# Tuning an antibody Fv against a Janibacter RNA methyltransferase

The landmark of this site is a proline in a surface loop of the target, an RNA methyltransferase from Janibacter. The Fv covers that loop and reaches two neighboring helices. Nothing here has been assayed: structures and binding outcomes alike are predictions.

Target sequence: MAYDEVLARRIRQLLADQPGTTERAMFGGLGFMVEGHLAVAAGSRGALMVRADETDGAHPLLAPMQMRGRTMSGWYETAAGAEIADDVLAELVEMALRRVATLPPKG

Starting Fv: VH: QVQLVQSGAEVKKPGASVKVSCKASGYTFTTGYMNWMRQAPGQGLEWMGWIRLLNSRTTYADKFQGRVTFTLDTSISTAYMELSRLRSDDTAVYYCARAGPTLKDKDRVKWGQGTLVTVSS VL: DVVMTQSPLSLPVTLGQPASISCRSSQSLPESEGNLGLHWYLQKPGQSPQLLIYLISERNWGVPDRFSGSGSGTDFTLKISRVEAEDVGVYYCMQRHGSGLTFGQGTKLEIK

A model of the two together, with the target as the first chain:
Amino acid sequence: MAYDEVLARRIRQLLADQPGTTERAMFGGLGFMVEGHLAVAAGSRGALMVRADETDGAHPLLAPMQMRGRTMSGWYETAAGAEIADDVLAELVEMALRRVATLPPKG
Amino acid sequence: QVQLVQSGAEVKKPGASVKVSCKASGYTFTTGYMNWMRQAPGQGLEWMGWIRLLNSRTTYADKFQGRVTFTLDTSISTAYMELSRLRSDDTAVYYCARAGPTLKDKDRVKWGQGTLVTVSS
Amino acid sequence: DVVMTQSPLSLPVTLGQPASISCRSSQSLPESEGNLGLHWYLQKPGQSPQLLIYLISERNWGVPDRFSGSGSGTDFTLKISRVEAEDVGVYYCMQRHGSGLTFGQGTKLEIK
């Protein structure tokens, strides 16, 4: 829909071997769920949304995500139009997988 | 680069248990899953389940539920598969296989070398 | 449970000729899983299985472009445009479904 399909494909390739992964259409994005938790999402024009702890969220390419004027704790995003190298994208996805692994499974 | 090295071949009697180890090197034991598969002689691959490396949560295939246990010893980067109440049709090569999200090692999926378990009287 | 049925189970091929292997799933994957569901492995004689194609059609690193995958719904195909001697082995499709995995029975490819 209104998400960067190339970015979504790159994320899908990184998650191909992760059990319990599903995709969910979102407003303005395609979300990747891991064991019921949203881990990453491909937004428009190359924007990546990442679930991460505060230490990982300090990454130079990430900024805290804002929604309706509120900072969304635990959520970070890259700038739209930012180029993300393959090794950097893998690093950001791995952050999300680390964060999700600390959460109780969603049944 | 990632390597998975499994314990050596075993011969067991019916009713016994076997515990196969799978030691990882060249990879951080932080995210991802360890899968276990087996392959009976002359037959196809069969998935037994997986264990999540960070938190030890498991999923077992229905066929093995109640007889198989996966565990981890993270201090030595080792996963274990224990199969109990062995019977002759459990004779197979047992494999561990690990997947992760990284492209830099070109190690999308790595398999151990396999461990032959022979169950005979 | 999901059952994956491969055909043929035995595939003798003349060197240099094309080969095609079919894999049929007993269930159509939900849209939320369909893009993530189907992979192909090759087990060469005496070796552990190796990933060949993932996500239906993506070649794994180092896999020659004579290998291609396609399909949707319940029907998937692996094609080899020109079979080489190194392609001998048993080919498995594997479908990820929910939190589990299912392999097909295997297709033994051999040079006749």

Numbering is sequential along each chain. Binder residues are marked heavy or light.

At the start, heavy Y33 and W50 rest against that proline, target P19, while heavy R52 forms a salt bridge with target E35. CDR-H3 reaches target L14 and L97 on the helices, and the light chain covers target R12, Q13 and A16. Each mutant is built on the running best and compared with it.

## Light N35L and light G98D

The model's output for light N35L with G98D is impaired binding. Light N35 in CDR-L1 has no steady partner, and light G98 in CDR-L3 only grazes target G20. The mutant cannot be placed confidently. Aspartate may crowd a spot that suits glycine, but the two effects cannot be separated. The starting design stays.

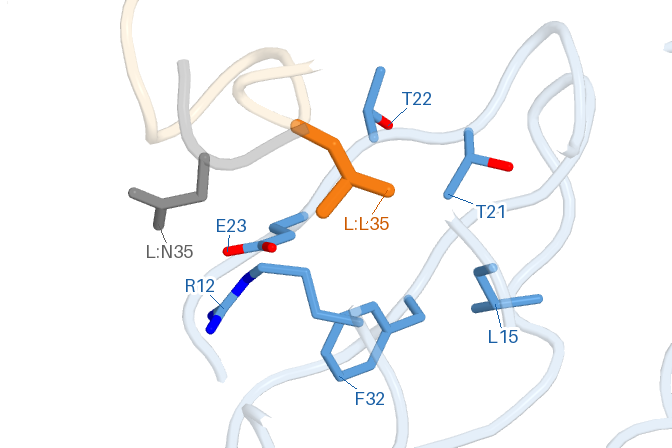
Light N35L laid onto the earlier pose near target R12, T21, T22 and E23, with the old side chain gray, the new one orange and target residues blue. Each close-up shows one of several predicted models, with close polar atoms joined by dashes; the text follows the consensus of the predictions, so the two can differ.

## Light L55F

The computed call on light L55F is weakened binding. This CDR-L2 leucine sits against target R12, Q13 and A16, and the phenylalanine version yields no reliable pose. A rigid ring may be too bulky so close to the helix, and leucine stays.

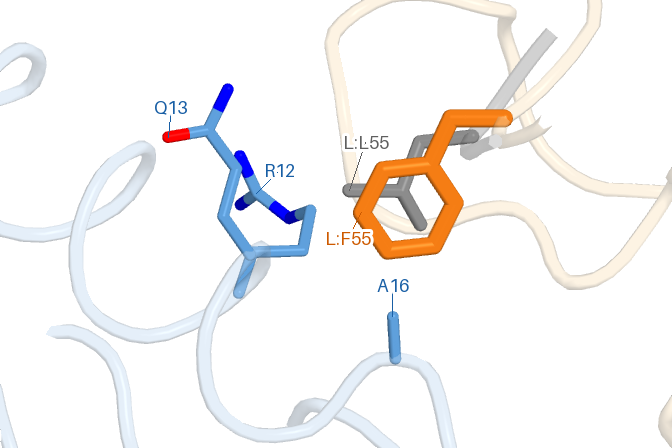
Light L55F with target R12, Q13 and A16.

## Heavy L103F

For heavy L103F, we'd expect stronger binding than the running best's. The CDR-H3 leucine touches target L14 and D86; phenylalanine keeps both and adds target R10 and L89. The ring seems to cover this partly hydrophobic patch well enough to outweigh losses elsewhere, including the salt bridge from heavy R108 to target D17. The mutation is carried forward.

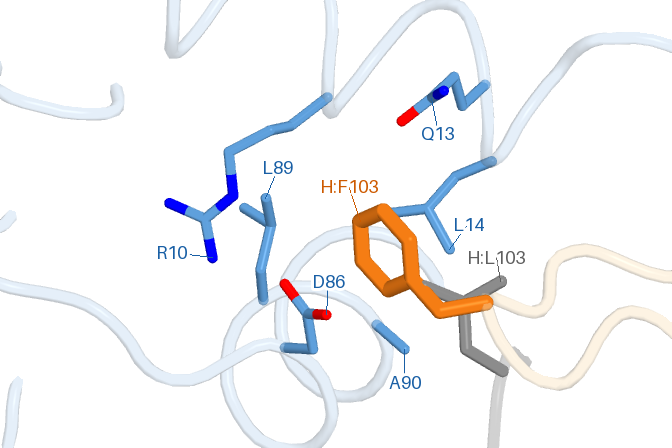
Heavy L103F with target R10, L14, D86 and L89.

## Heavy R57F and light L55D

With heavy R57F and light L55D present, predicted binding is greatly diminished. Heavy R57 in CDR-H2 pairs with target E35, hydrogen-bonds to the target L103 backbone and touches target P105. Phenylalanine cannot supply those polar bonds, while light D55 puts a charge where leucine meets the helix. No dependable pose emerges, either mutation could be responsible, and both are dropped.

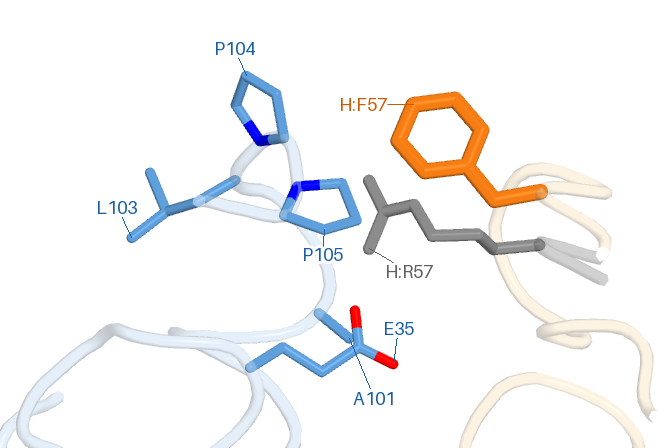
Heavy R57F with target E35, L103 and P105.

## Light E58Q

Binding-wise, light E58Q is predicted to be severely impaired. In the running best this CDR-L2 glutamate only brushes target Q13, yet the mutant has no trustworthy pose. Direct contacts don't explain it. Since glutamine is similar in size but neutral, longer-range attraction to the target's arginine-bearing helix may matter. Glutamate stays.

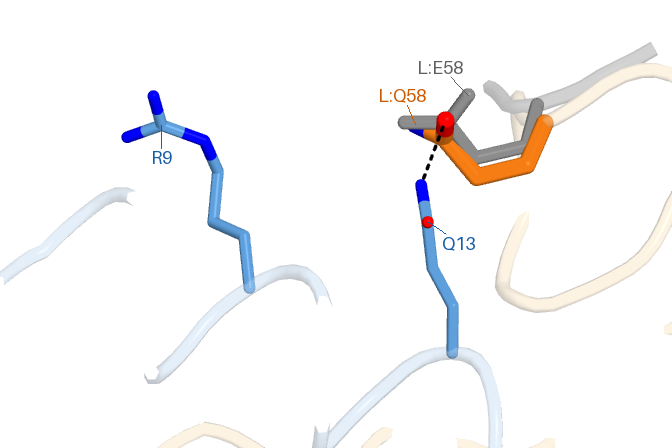
Light E58Q with target R9 and Q13.

## Heavy N55T

The model reports impaired binding for heavy N55T. The CDR-H2 asparagine hydrogen-bonds to the backbone of target A101, whereas threonine simply leans on that residue. Its branched shape may suit the loop less well, with nothing to offset the lost bond. It is not kept.

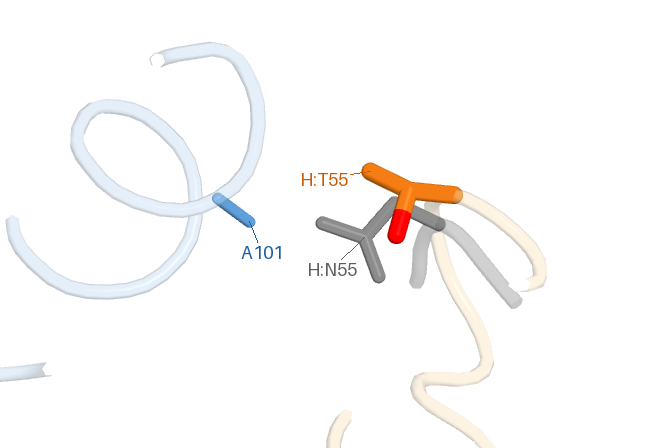
Heavy N55T with target A101.

## Heavy Y33M

For heavy Y33M, the computed call is unchanged binding. Methionine preserves this CDR-H1 position's packing against target Q18 and P19 but loses the hydrogen bond to target E35. Heavy R52 gains bonds to target Q18 and the P19 backbone, which may compensate. The running best keeps tyrosine.

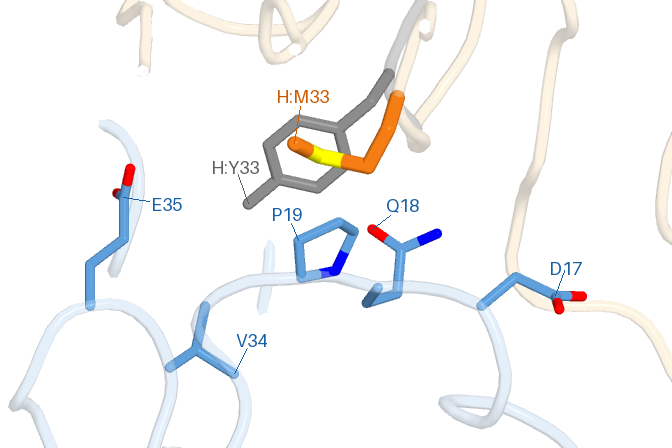
Heavy Y33M with target Q18, P19 and E35.

## Heavy G100N and light N35W

We'd expect heavy G100N with light N35W to bind more weakly than the running best. Heavy G100 in CDR-H3 skims target Q18, and light N35 has no lasting contact. Both mutations add bulk, and the resulting pose is uncertain. Crowding or an altered loop shape is plausible, but neither mutation can be singled out. Both are dropped.

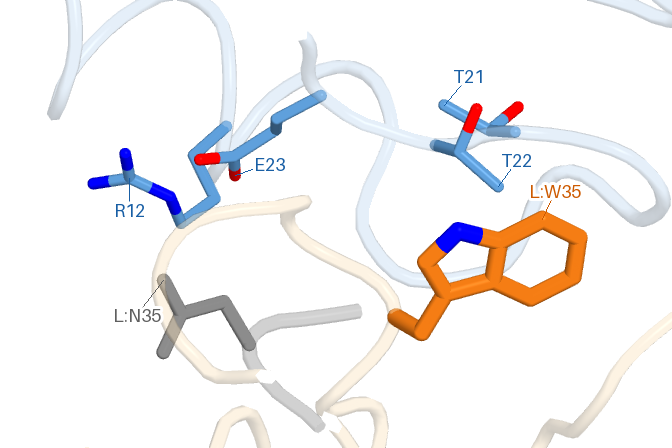
Light N35W laid onto the earlier pose near target R12, T21, T22 and E23.

## Heavy R52S

In the presence of heavy R52S, modelled binding appears unaffected. Serine gives up this CDR-H2 arginine's salt bridge to target E35, its bond to the target L97 backbone and its contact with target A101. New hydrogen bonds, from heavy Y33 to target Q18 and light S32 to target E23, may balance the loss. Arginine stays, though its salt bridge looks dispensable.

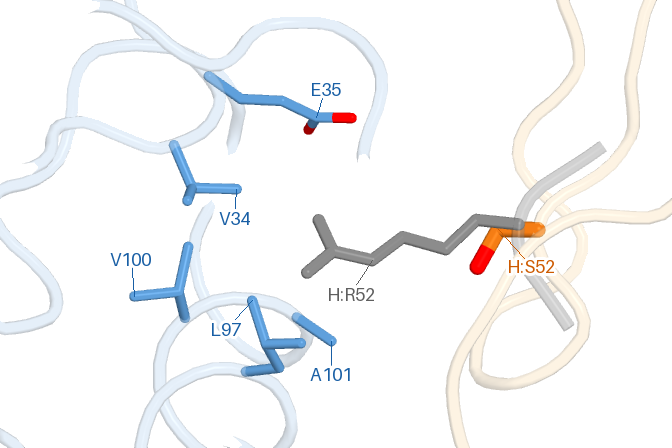
Heavy R52S with target E35, L97 and A101.

## Light L36Q

As for binding, light L36Q is predicted to change nothing. The CDR-L1 leucine by now hardly reaches target E23, and glutamine finds no steady partner. That fits a peripheral position tolerating either a greasy or a polar side chain. The running best stands.

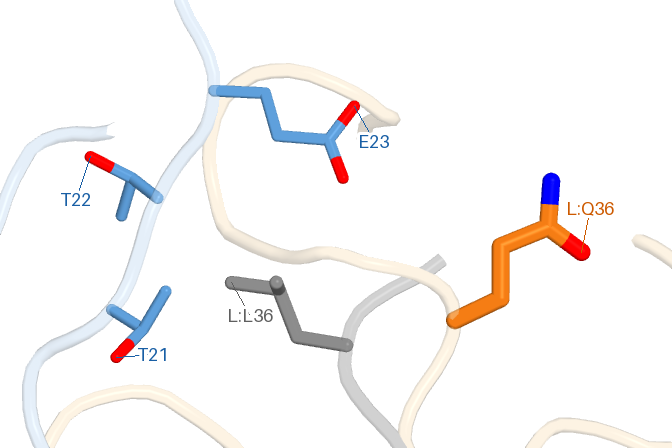
Light L36Q with target T21, T22 and E23.

## Heavy T102Y

For heavy T102Y, the model returns sharply impaired binding. Threonine makes only glancing contact with target L14, and the tyrosine mutant has no convincing pose. A large ring may disturb CDR-H3 beside heavy F103, so sparse contact need not mean spare room. Threonine stays.

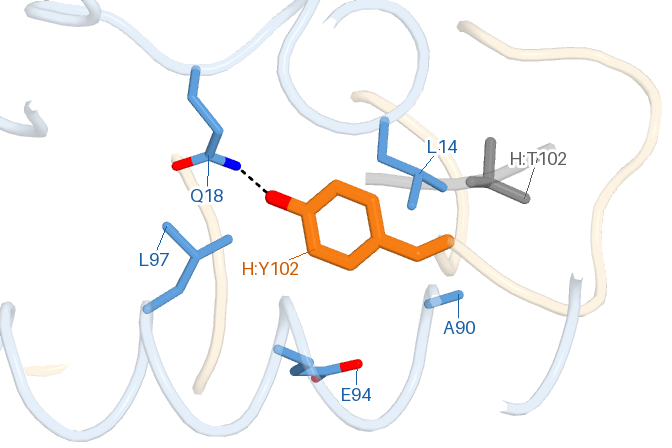
Heavy T102Y with target L14, A90 and E94.

## Heavy L54I and heavy P101L

The computed verdict on heavy L54I with P101L is improved binding. In CDR-H2, isoleucine touches target R98 and A101 just as leucine does. In CDR-H3, the new leucine keeps proline's contacts with target L14, E94 and L97 and adds target Q18. Fuller packing between the helices could explain the gain, though neither mutation is tested alone. Both are carried forward.

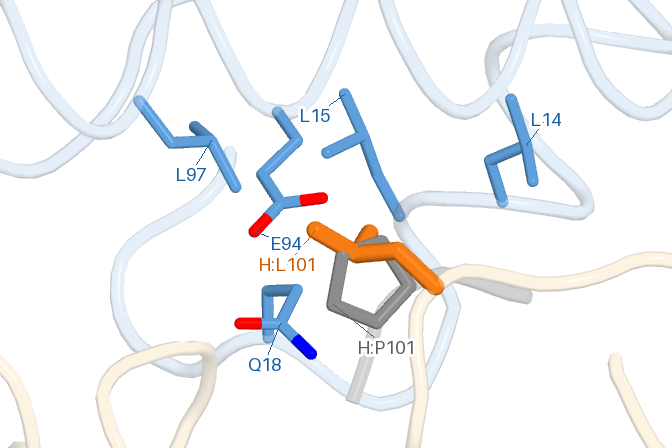
Heavy P101L with target L14, Q18, E94 and L97.

## Light G37M and light S99L

For light G37M with S99L, expected binding is stronger than the running best's. Neither original residue has a steady contact. Methionine in CDR-L1 now lies against target A16, and leucine in CDR-L3 lightly touches target P19, G20 and E35. Together they appear to extend nonpolar coverage of the target loop, and both are kept.

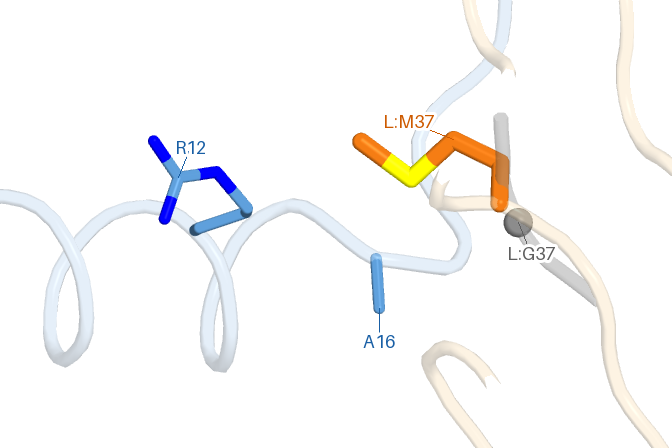
Light G37M with target R12 and A16.

## Heavy N55S and heavy T102L

With heavy N55S and T102L in place, predicted binding falls steeply. Serine loses the hydrogen bond to target A101, while leucine only grazes target L14 and A90. Next door, heavy F103 gains target A90 but loses R10 and L89. That fits the idea that bulk at heavy 102 displaces the ring, although serine may contribute. Neither is kept.

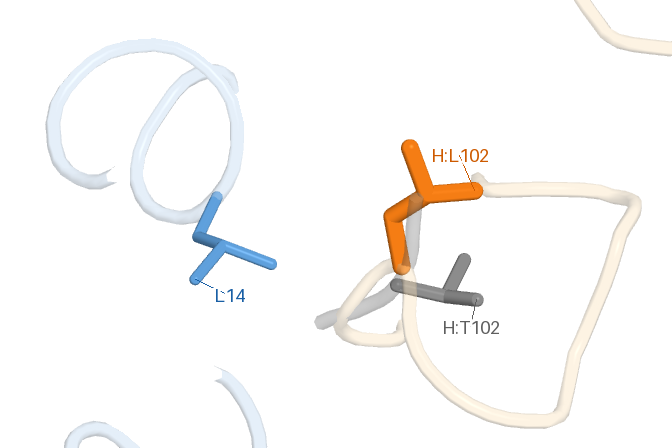
Heavy T102L with target L14.

## Heavy N55D

Binding-wise, heavy N55D is predicted to be improved. Aspartate also loses the backbone bond to target A101 and scarcely touches it, but heavy R52 now bonds to that backbone instead. Heavy Y33 switches its hydrogen bond from target E35 to Q18, and light M37 reaches target T21. The benefit seems indirect, perhaps from the negative charge repositioning nearby CDR-H2 arginines. This becomes the running best.

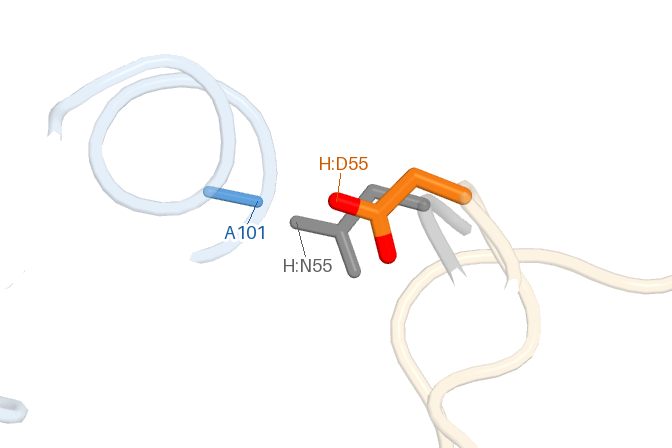
Heavy N55D with target A101.

## Heavy F103I and light L55P

The model's output for heavy F103I with light L55P is badly impaired binding. Phenylalanine spans target R10, Q13, L14, D86 and L89, whereas isoleucine just brushes L14 and D86. Light P55 retains target R12 and Q13 but loses A16, as does light M37. Packing thins at both sites, so the cost cannot be apportioned. Both are dropped.

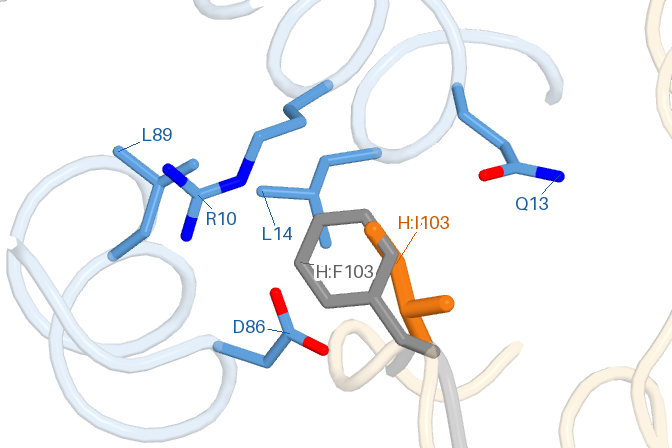
Heavy F103I with target R10, Q13, L14, D86 and L89.

## Heavy T31S and heavy D55N

The computed call on heavy T31S with D55N is weakened binding. In CDR-H1, serine trades threonine's packing against target E94, L97 and R98 for a hydrogen bond to E94. Heavy N55 takes back the target A101 bond from heavy R52. Undoing a favorable mutation may be explanation enough, leaving serine's own effect unclear. Neither is kept.

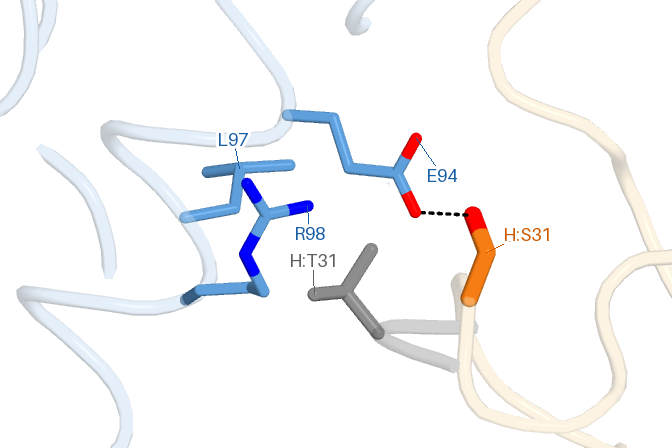
Heavy T31S with target E94, L97 and R98.

## Heavy Y33F and heavy R108Y

For heavy Y33F with R108Y, we'd expect far weaker binding than the running best's. Heavy Y33 hydrogen-bonds to target Q18, and heavy R108 in CDR-H3 to the target Q13 backbone; the mutant cannot be placed reliably. The earlier tolerance of methionine at heavy 33 casts suspicion on R108Y, but that result comes from a different background. Both are dropped.

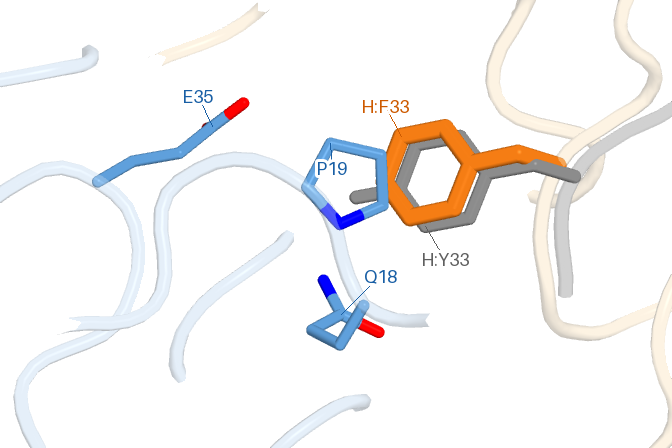
Heavy Y33F with target Q18, P19 and E35.

## The resulting design

The overall best carries heavy L54I, N55D, P101L and L103F, plus light G37M and S99L. It is predicted to bind far better than the start, with a confidently modelled interface.

Final Fv: VH: QVQLVQSGAEVKKPGASVKVSCKASGYTFTTGYMNWMRQAPGQGLEWMGWIRLIDSRTTYADKFQGRVTFTLDTSISTAYMELSRLRSDDTAVYYCARAGLTFKDKDRVKWGQGTLVTVSS VL: DVVMTQSPLSLPVTLGQPASISCRSSQSLPESEGNLMLHWYLQKPGQSPQLLIYLISERNWGVPDRFSGSGSGTDFTLKISRVEAEDVGVYYCMQRHGLGLTFGQGTKLEIK

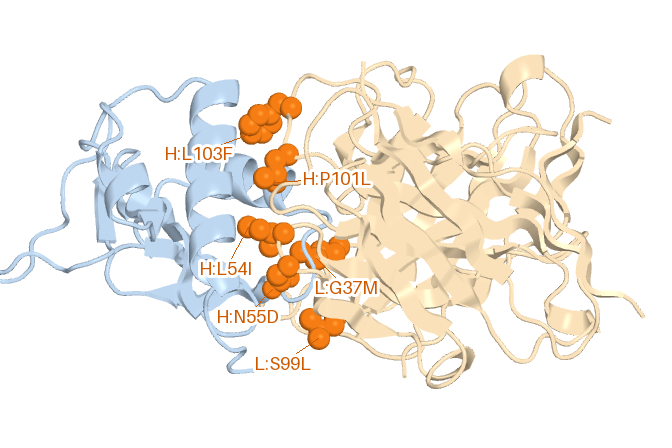
The final complex, with the target pale blue, the binder pale orange and side chains that differ from the start as orange spheres.

## What this target wants

On the helices, the predictions favor hydrophobic coverage from CDR-H3. The clearest case is phenylalanine at heavy 103, over target R10, L14 and L89. Leucine at heavy 101, against target L14 and L97, is favored together with isoleucine at heavy 54. Heavy 102 fares best as a small threonine.

Around the target loop, the favored design keeps heavy Y33 and W50 on target P19 and adds the nonpolar pair light M37 and L99. Near target Q13, it retains leucine at light 55 and arginine at heavy 108. Acidic residues at light 58 and heavy 55 do better than their amides despite little direct contact, while heavy 52 and light 36 each tolerate a neutral polar replacement.

The predictions argue against bulk at heavy 102, a ring at light 55 and neutralizing light 58. More tentatively, because these mutations come in pairs, they discourage enlarging light N35, replacing the glycines at light 98 and heavy 100, and swapping heavy R57 or R108 for aromatics.